# Candidate antibodies against a YCII-related domain-containing protein

Target, YCII-related domain-containing protein from an Actinomycetes bacterium: MNRTLDEGEAAATMPRFACFLRPPTSDPRPVSAEVLAAHTAYLHQLLADGRLVAAGLLDDPREGLMVFDAVDLEHARAIAAADPAVADGGRQAIVRQWNVEIERSRETTSPT

Starting antibody, heavy and light variable domains: VH: EVQLVESGGGLVKPGGSLRLSCAASGYTDDFYSIHWVRQAPGKGLEWIGYITMSLGSTHYNEKFKTRFTISVDKAKNSAYLQMNSLRAEDTAVYYCTRSLGMQLYFDYWGQGTLVTVSS VL: DIQMTQSPSSLSASVGDRVTITCRASEDIYGYLAWYQQKPGKVPKLLIYDADTLETGVPSRFSGTGSGTDYTLTISSLQPEDVATYFCQQDYSYPLTFGQGTKLEIK

In silico complex, binder last:
């Protein structure tokens, strides 16, 4: 259950969170293809809702990172818990608020 | 139907360079990765690395990353393997392969293209 | 790097035989293992992923089992069209690595 946001204010005013997805310590088996497809669909929904900033694999292929905006840590944890890969139990979510202080400005093309 | 077609293989002298192409067709979106895998004569398969077709993110086997570069041309739905400083031991059939989403096993393989590095 | 060792390197069997091919990882890979079939002159084909899950369209005579470091591909009743080289691949950690292959022939 995600918290309802009641405003259409710009995402830049919302806190940002890093959510690390890691296999559980015990029984770190692969997540099924069906659950991975549901996870992918969830990420696309978060992107369409304007919450997801980016997501991808880390330098360990069993680990992922998603970065998203939420109203507070409780809301961020609810977003993470609703991820099908987390709800399945195949991944554990570690959610941290990320206080971004330095960021590249808008870029729409590759520099030459 | 999904298809992967490699091209660009051939004979090259040691120290030379070669660029392989992988043309992908039959896809409805770009949420997949193209990997390069090679098989030397009489040897097993060896993973080189991948590129995501969506954003061009790469990961390399450390063995190759100083000499080989993977790139993508999204408009052509194609991936490339640039191989530099080639050696005799780089002689192999080079395959491009696909993995979906976060998966790292290969549901489609191209036919392969032969690279021969010989004086 | 995780090394994958297949056994045997080659084997011959009769049509109808039960065939087993093993794959051993140098460390635990927790079921992150795929099996491929490469028939002579053909591209490799995915048979099994996640150690025990059969890819769509693969005949049910193929199965996979295993855990930890030890994994097995089984053909319950060998058919003439199963002549191929079989290889395993781990996707537990980078770099992705393959077994050296097992060549299967019909007697």
């Amino acid at each position: 259950m995600n918290r309802t946001l009641d405003e259409g204010e710009a995402a830049a005013t919302m806190p940002r969170f890093a959510c690390f997805l890691r296999p559980p310590t015990s029984d770190p088996r692969p997540v099924s293809a069906e659950v991975l497809a549901a996870h992918t669909a969830y990420l696309h929904q978060l992107l369409a809702d304007g919450r997801l900033v980016a997501a991808g694999l880390l330098d360990d292929p069993r680990e992922g990172l998603m970065v998203f905006d939420a109203v507070d840590l409780e809301h961020a944890r609810a977003i993470a818990a609703a991820d099908p890969a987390v709800a399945d139990g195949g991944r554990q979510a570690i959610v941290r608020q990320w206080n971004v202080e330095i960021e590249r400005s808008r870029e729409t093309t590759s520099p030459t | 139907e999904v298809q992967l077609v490699e091209s660009g293989g051939g004979l090259v002298k040691p120290g030379g360079s070669l660029r392989l192409s992988c043309a992908a067709s039959g896809y409805t979106d770009d949420f997949y990765s193209i990997h390069w895998v090679r098989q030397a004569p009489g040897k097993g398969l060896e993973w080189i690395g991948y590129i995501t077709m969506s954003l061009g993110s790469t990961h390399y086997n450390e063995k190759f990353k100083t000499r080989f570069t993977i790139s993508v041309d999204k408009a052509k739905n194609s991936a490339y393997l640039q191989m530099n400083s080639l050696r005799a031991e780089d002689t192999a059939v080079y395959y491009c392969t696909r993995s979906l989403g976060m998966q790292l096993y290969f549901d489609y393989w191209g036919q392969g293209t032969l690279v021969t590095v010989s004086s | 790097d995780i090394q994958m060792t297949q056994s045997p390197s080659s084997l011959s069997a009769s049509v109808g035989d039960r065939v087993t091919i093993t794959c051993r990882a140098s460390e635990d890979i927790y079921g992150y293992l795929a099996w491929y079939q490469q028939k002579p002159g053909k591209v490799p084909k995915l048979l099994i992923y996640d150690a025990d899950t059969l890819e769509t369209g693969v005949p049910s005579r193929f199965s996979g089992t295993g855990s930890g470091t030890d994994y097995t591909l089984t053909i319950s009743s060998l058919q003439p069209e199963d002549v191929a080289t079989y290889f395993c691949q781990q996707d537990y950690s980078y770099p992705l690595t393959f077994g050296q292959g097992t060549k299967l022939e019909i007697k």

The structures and outcomes here are computed, not measured: each effect comes from comparing how a structure prediction model rates the interfaces. Residues are numbered sequentially along each chain.

## Isoleucine in place of heavy Leu104 and light Tyr92

We are deciding which designs to keep. Does the candidate with isoleucine in place of both heavy Leu104 and light Tyr92 bind the target worse than the starting design?

Prediction: Yes, worse than the starting design, which stays the best design so far.

Heavy Leu104, in CDR-H3, rests against target Pro61, and Ile104 still does. Light Tyr92, in CDR-L3, lies against target Arg62 and bonds to it through both its backbone and its side chain. Ile92 keeps the backbone hydrogen bond and the packing but has no polar group to replace the side-chain bond. That loss probably contributes, though the two replacements are not tested apart.

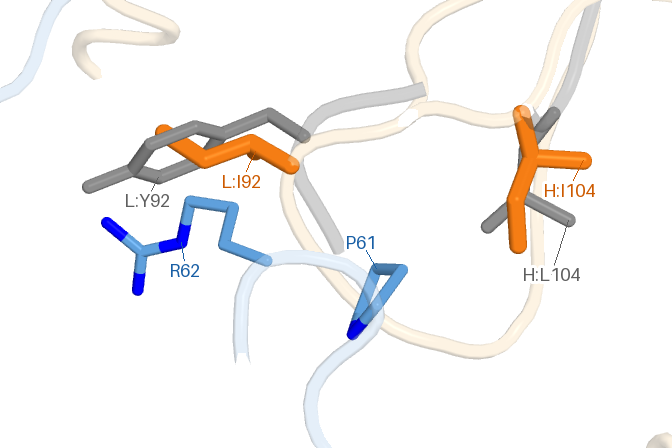
Heavy Leu104 to isoleucine and light Tyr92 to isoleucine near target Pro61 and Arg62, with the old side chains in gray, the new ones in orange and the target's residues in blue. The close-ups each come from a single predicted structure, whose polar contacts are dashed; the text follows the consensus of the predictions, so the two can differ.

## Serine in place of heavy Leu104, glycine in place of light Asp52

Predict the consequence of placing serine at heavy 104 and glycine at light 52 for target engagement.

Prediction: Probably far weaker engagement, so the starting design remains the best design so far.

Heavy Leu104 offers a greasy side chain to target Pro61, while light Asp52, in CDR-L2, forms a salt bridge with target Arg29. Serine is small and polar, and glycine has no side chain to carry a charge. The candidate has no reliable predicted pose, so its new contacts cannot be read. Losing the hydrophobic contact, the salt bridge or both may explain the drop.

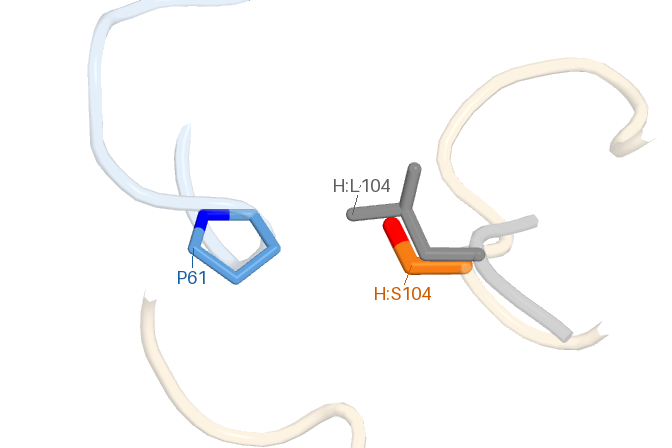
Heavy Leu104 to serine, shown beside target Pro61.

## Asparagine in place of heavy Leu55, tryptophan in place of heavy Met102, isoleucine in place of heavy Tyr105

Identify the impact of these three heavy-chain replacements on the binding strength of the antibody.

Prediction: Binding strength decreases greatly, and the starting design is still the best design so far.

Met102, in CDR-H3, packs against target Leu57. Tyr105, in the same loop, only brushes target Ala33, and Leu55, in CDR-H2, has no steady contact with the target. The model gives no dependable placement for the triple variant, so the contacts do not show which replacement does the harm.

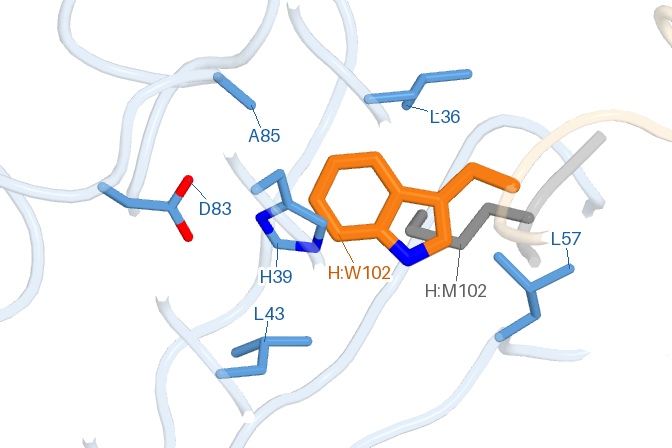
Heavy Met102 to tryptophan, laid onto the earlier design's pose, with target Leu36, His39, Leu43, Leu57, Asp83 and Ala85.

## Glutamate in place of light Tyr32, isoleucine in place of light Asp50

Should we expect glutamate at light 32 and isoleucine at light 50 to leave binding to the target intact, or change it?

Prediction: Change it, much for the worse. The starting design stays the best design so far.

Light Tyr32, in CDR-L1, packs against target Arg29, Pro30 and Arg62 and hydrogen-bonds to target Arg91. Light Asp50, in CDR-L2, sits against target Pro30. Glutamate brings a negative charge that could suit arginines, but it lacks tyrosine's aromatic ring, which may matter more here. With no trustworthy pose and two replacements at once, this remains a tentative reading.

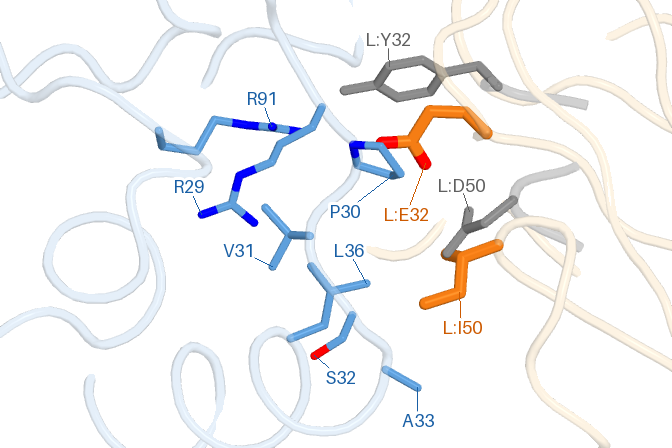
Light Tyr32 to glutamate and light Asp50 to isoleucine, near target Arg29, Pro30, Val31, Ser32, Ala33, Leu36 and Arg91.

## Leucine in place of heavy Tyr105, valine in place of light Asp50

Does the candidate with leucine at heavy 105 and valine at light 50 bind the target worse than the starting design?

Prediction: No, about the same, so it does not displace the starting design as the best design so far.

Light Val50 packs against target Pro30 just as Asp50 does. Heavy Tyr105 has only a glancing contact with target Ala33, and Leu105 has an equally slight one with target Leu36. Elsewhere, heavy Phe31 in CDR-H1 trades target Thr40 for His44 and Leu47, and heavy Leu104 gains Leu57. The key light-chain contacts are not reported as lost, which fits the near tie.

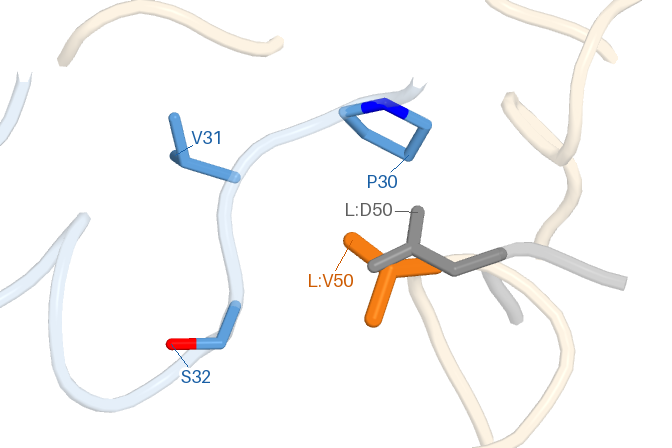
Light Asp50 to valine, near target Pro30, Val31 and Ser32.

## Aspartate in place of light Gly31, leucine in place of light Tyr49, phenylalanine in place of light Tyr94

Predict the consequence of these three light-chain replacements for target engagement.

Prediction: Probably stronger engagement. This candidate becomes the best design so far, and Asp31, Leu49 and Phe94 are carried forward.

Gly31, in CDR-L1, hardly meets target Pro30, whereas Asp31 packs against it. Framework residue 49 loosens its hold on target Ala33 as tyrosine becomes leucine. In CDR-L3, Phe94 keeps Tyr94's packing on target Asp59 and Pro61, so the hydroxyl seems unnecessary for that contact. Light Tyr32 also gains a hydrogen bond to the backbone of target Pro28. The three replacements share the credit, since none is tested alone.

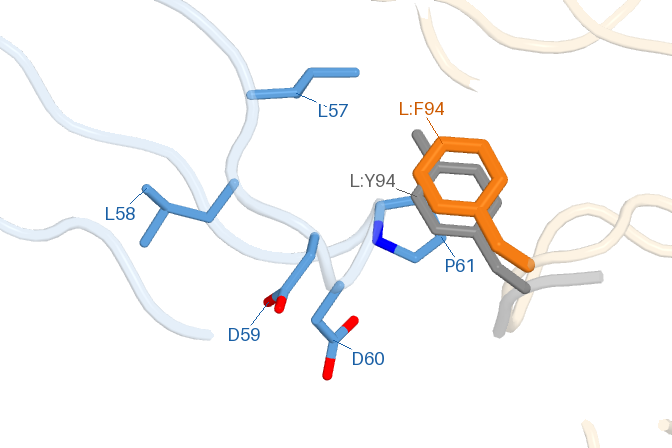
Light Tyr94 to phenylalanine, near target Leu57, Leu58, Asp59, Asp60 and Pro61.

## Asparagine in place of light Tyr30, isoleucine in place of light Leu49, threonine in place of light Ser93

Identify the impact of this trio on the binding strength of the antibody.

Prediction: Binding strength decreases greatly, and the best design so far is unchanged.

Light Tyr30, in CDR-L1, packs against target Pro28. Leu49 and Ser93 have only marginal contact, with target Ala33 and Pro61 respectively. Asparagine is smaller and more polar than tyrosine and has no ring to lay against a proline, so Tyr30 is the likeliest loss. The pose is unreliable, however, and the trio is not separated.

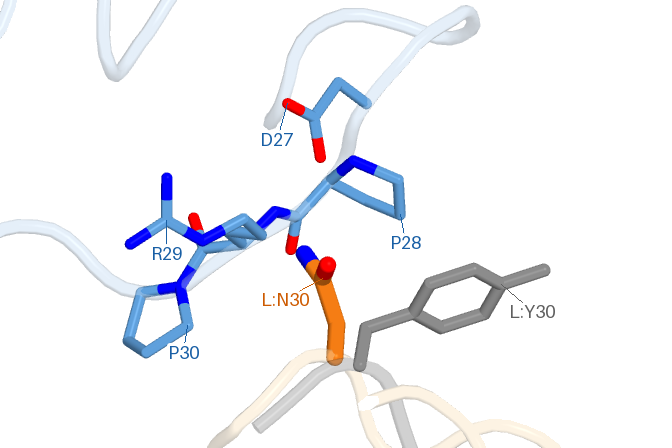
Light Tyr30 to asparagine, laid onto the earlier design's pose, with target Asp27, Pro28, Arg29 and Pro30.

## Leucine in place of heavy Met102 and heavy Tyr105, lysine in place of light Asp31

Should we expect these three replacements to leave binding to the target intact, or change it?

Prediction: Change it, for the worse. The best design so far keeps its place.

Heavy Met102 packs against target Leu43, Ala55, Gly56 and Leu57; Leu102 holds Gly56 and Leu57, gains His39 and gives up the other two. Leu105 has no steady contact. Light Asp31 packs against target Pro30, but Lys31 hardly does, and its positive charge lies in a region containing target Arg29, where repulsion is plausible. The separate contributions remain unknown.

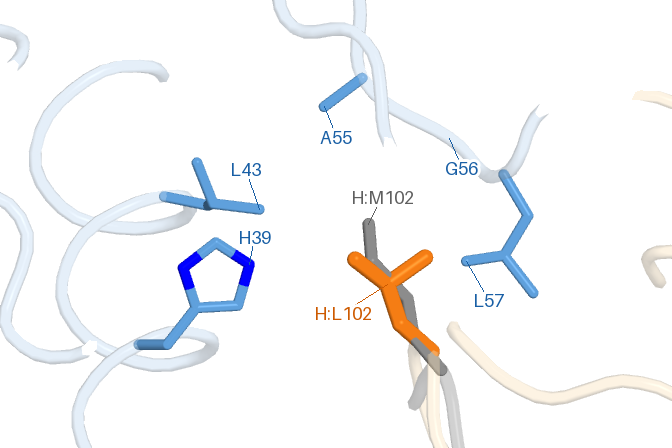
Heavy Met102 to leucine, near target His39, Leu43, Ala55, Gly56 and Leu57.

## Tyrosine in place of light Asp91

Does the candidate with tyrosine at light 91 bind the target worse than the best design so far?

Prediction: No, it should bind better. It becomes the best design so far, and Tyr91 is carried forward.

This replacement stands alone, so the gain belongs to it. Yet residue 91, in CDR-L3, makes only slight contact with target Pro61 both before and after. The listed contacts do not explain the improvement.

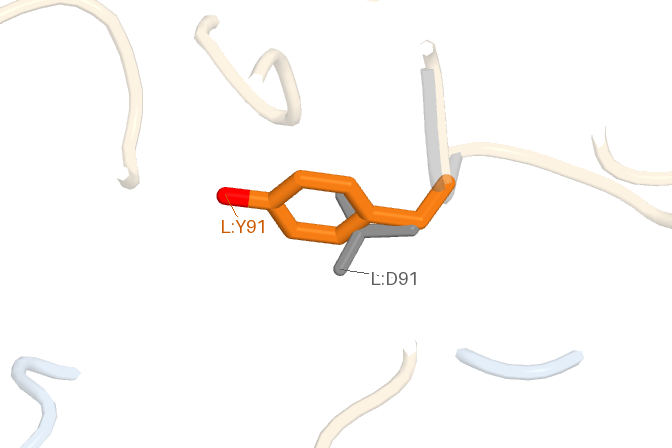
Light Asp91 to tyrosine, with no target residue close enough to be drawn.

## Leucine in place of heavy Phe31, asparagine in place of heavy Tyr50, serine in place of light Asp50

Predict the consequence of this combination for target engagement.

Prediction: Probably weaker engagement, leaving the best design so far as it was.

Heavy Phe31 packs against target Thr40 and His44, and Leu31 keeps only His44. Heavy Tyr50, in CDR-H2, barely reaches target Leu57, and Asn50 has no steady contact. Light Ser50 loosens the packing that Asp50 has on target Pro30. Heavy Asp29 gains a hydrogen bond to target His44, but this does not rescue the candidate. Several contacts thin out together, so no one replacement can be blamed.

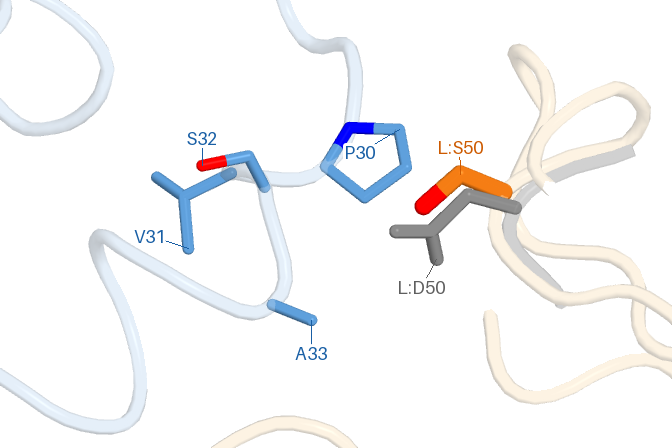
Light Asp50 to serine, near target Pro30, Val31, Ser32 and Ala33.

## Isoleucine in place of heavy Tyr105

Identify the impact of isoleucine at heavy 105 on the binding strength of the antibody.

Prediction: Binding strength decreases, and the best design so far stands.

Here the replacement is isolated. Tyr105 makes slight contact with target Ala33, and Ile105 makes no steady contact. So small a loss accounts for the result only in part, if at all.

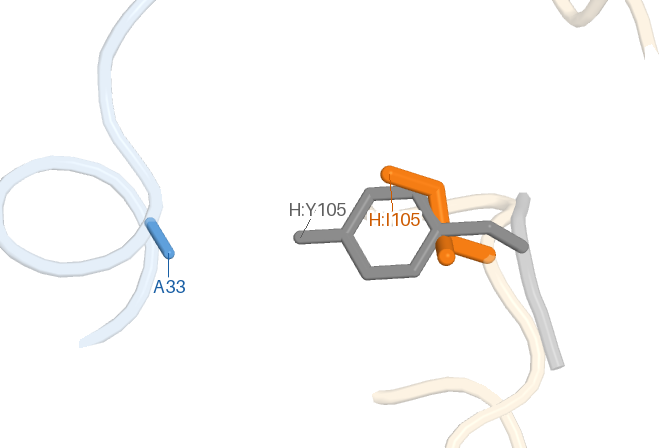
Heavy Tyr105 to isoleucine, near target Ala33.

## Histidine in place of light Tyr32

Should we expect histidine at light 32 to leave binding to the target intact, or change it?

Prediction: Change it, for the worse. Tyr32 stays in the best design so far.

Tyr32 packs against target Arg29, Pro30 and Arg62, and its side chain hydrogen-bonds to target Arg91 and to the backbone of target Pro28 and Arg29. His32 keeps all the packing but none of those hydrogen bonds. As the only replacement, it suggests that the polar contacts of tyrosine matter as well as its ring.

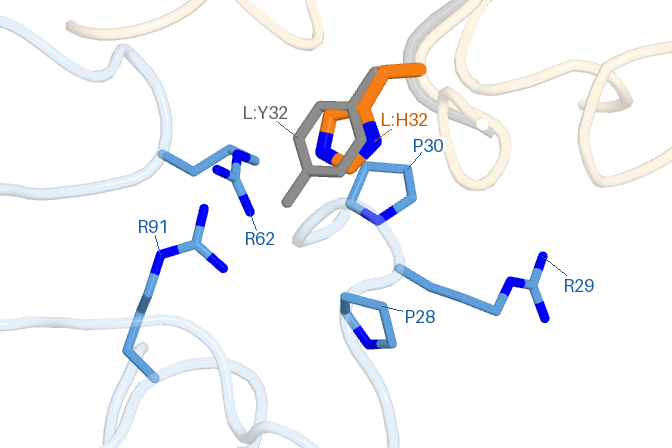
Light Tyr32 to histidine, near target Pro28, Arg29, Pro30, Arg62 and Arg91.

## Phenylalanine in place of heavy Tyr105, isoleucine in place of light Tyr32

Does the candidate with phenylalanine at heavy 105 and isoleucine at light 32 bind the target worse than the best design so far?

Prediction: Yes, far worse, so the best design so far does not change.

Heavy Phe105 actually packs more firmly on target Ala33 than Tyr105 does. Light Ile32, though, keeps only target Pro30, losing the arginine packing and every hydrogen bond of Tyr32. An aliphatic side chain cannot make those bonds, so position 32 is the likelier source of the loss.

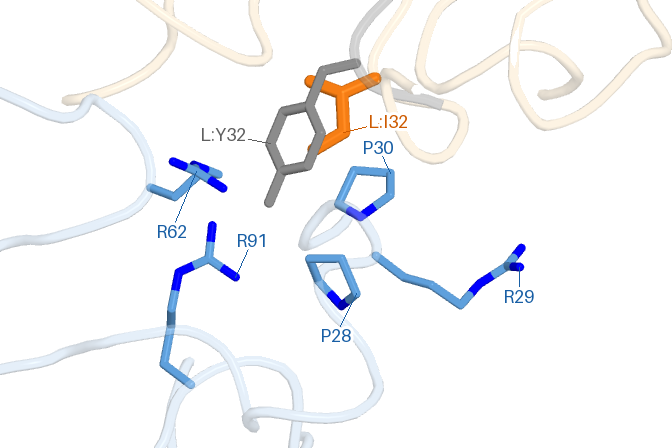
Light Tyr32 to isoleucine, near target Pro28, Arg29, Pro30, Arg62 and Arg91.

## Alanine in place of heavy Leu104, isoleucine in place of light Tyr32

Predict the consequence of alanine at heavy 104 and isoleucine at light 32 for target engagement.

Prediction: Probably far weaker engagement, and the best design so far is retained.

Heavy Leu104 packs against target Leu57 and Pro61, and alanine offers much less surface to either. Light Ile32 again lacks tyrosine's polar group. Both changes plausibly hurt, but the pose is not dependable and their shares cannot be divided.

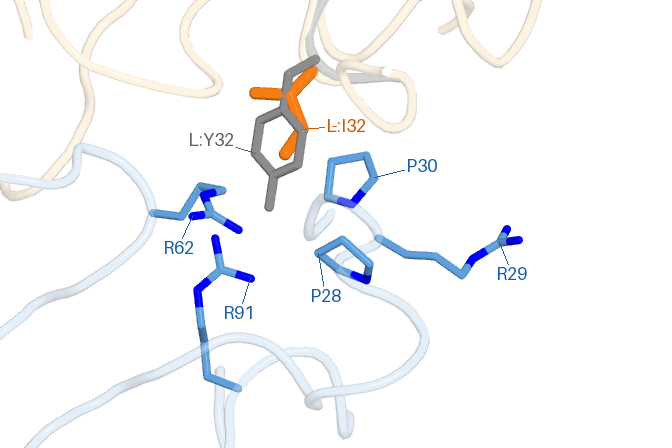
Light Tyr32 to isoleucine in the candidate that also has alanine at heavy 104, near target Pro28, Arg29, Pro30, Arg62 and Arg91.

## Tryptophan in place of heavy Met102, histidine in place of light Tyr92

Identify the impact of tryptophan at heavy 102 and histidine at light 92 on the binding strength of the antibody.

Prediction: Binding strength increases. This candidate becomes the best design so far, with Trp102 and His92 both kept.

Heavy Met102 packs against target Leu57. The larger, aromatic Trp102 covers target His39, Ala55, Gly56 and Leu57 and adds a hydrogen bond to target Thr40. Light His92 preserves Tyr92's packing on target Arg62 and both hydrogen bonds to it. The wider contact at 102 is the likelier source of the gain, though the pair is not tested apart.

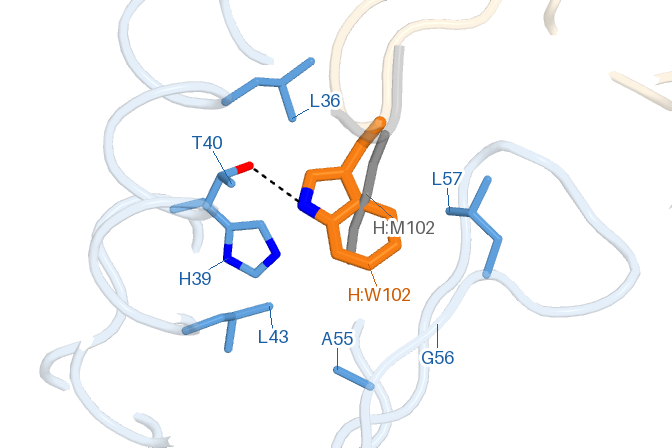
Heavy Met102 to tryptophan, near target Leu36, His39, Thr40, Leu43, Ala55, Gly56 and Leu57.

## The best design overall

The last candidate is the best overall, and its predicted binding is far stronger than that of the starting antibody. It carries heavy Trp102 and light Asp31, Leu49, Tyr91, His92 and Phe94.

Final antibody, heavy and light variable domains: VH: EVQLVESGGGLVKPGGSLRLSCAASGYTDDFYSIHWVRQAPGKGLEWIGYITMSLGSTHYNEKFKTRFTISVDKAKNSAYLQMNSLRAEDTAVYYCTRSLGWQLYFDYWGQGTLVTVSS VL: DIQMTQSPSSLSASVGDRVTITCRASEDIYDYLAWYQQKPGKVPKLLILDADTLETGVPSRFSGTGSGTDYTLTISSLQPEDVATYFCQQYHSFPLTFGQGTKLEIK

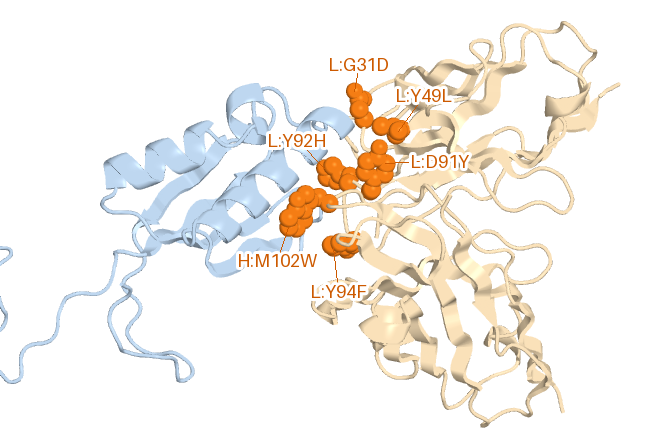
The whole final complex, with the target in pale blue, the antibody in pale orange and the side chains that differ from the start as orange spheres.

## What this target wants from a binder

The predictions favor a light chain that grips the target's proline- and arginine-rich loops. Light 32 is the clearest case: tyrosine combines an aromatic surface with hydrogen bonds, and histidine alone in its place weakens predicted binding. Glutamate and isoleucine also do badly, though always in company. Light 92 needs a side chain that can hydrogen-bond to target Arg62; tyrosine and histidine both do, while isoleucine does not. An aromatic residue suits light 94 against target Asp59 and Pro61, and Tyr30 appears to suit target Pro28.

Near target Arg29, aspartate at light 31 and 52 looks sensible, and lysine at 31 looks risky, but these positions are never tested alone. Light 50 tolerates valine in one near tie. Tyrosine at light 91 helps by itself, for reasons the contacts leave open.

On the heavy chain, the predictions favor a hydrophobic Leu104 against target Pro61; isoleucine, serine and alanine all appear in weaker candidates. Position 102 can use a broad aromatic side chain over target His39 to Leu57, but tryptophan appears in both a much weaker candidate and the best one, so its surroundings matter. Tyr105 is best left alone, since isoleucine there is worse even by itself.

What to avoid, then, is trimming side chains that meet the prolines, or removing the polar groups that hold the arginines.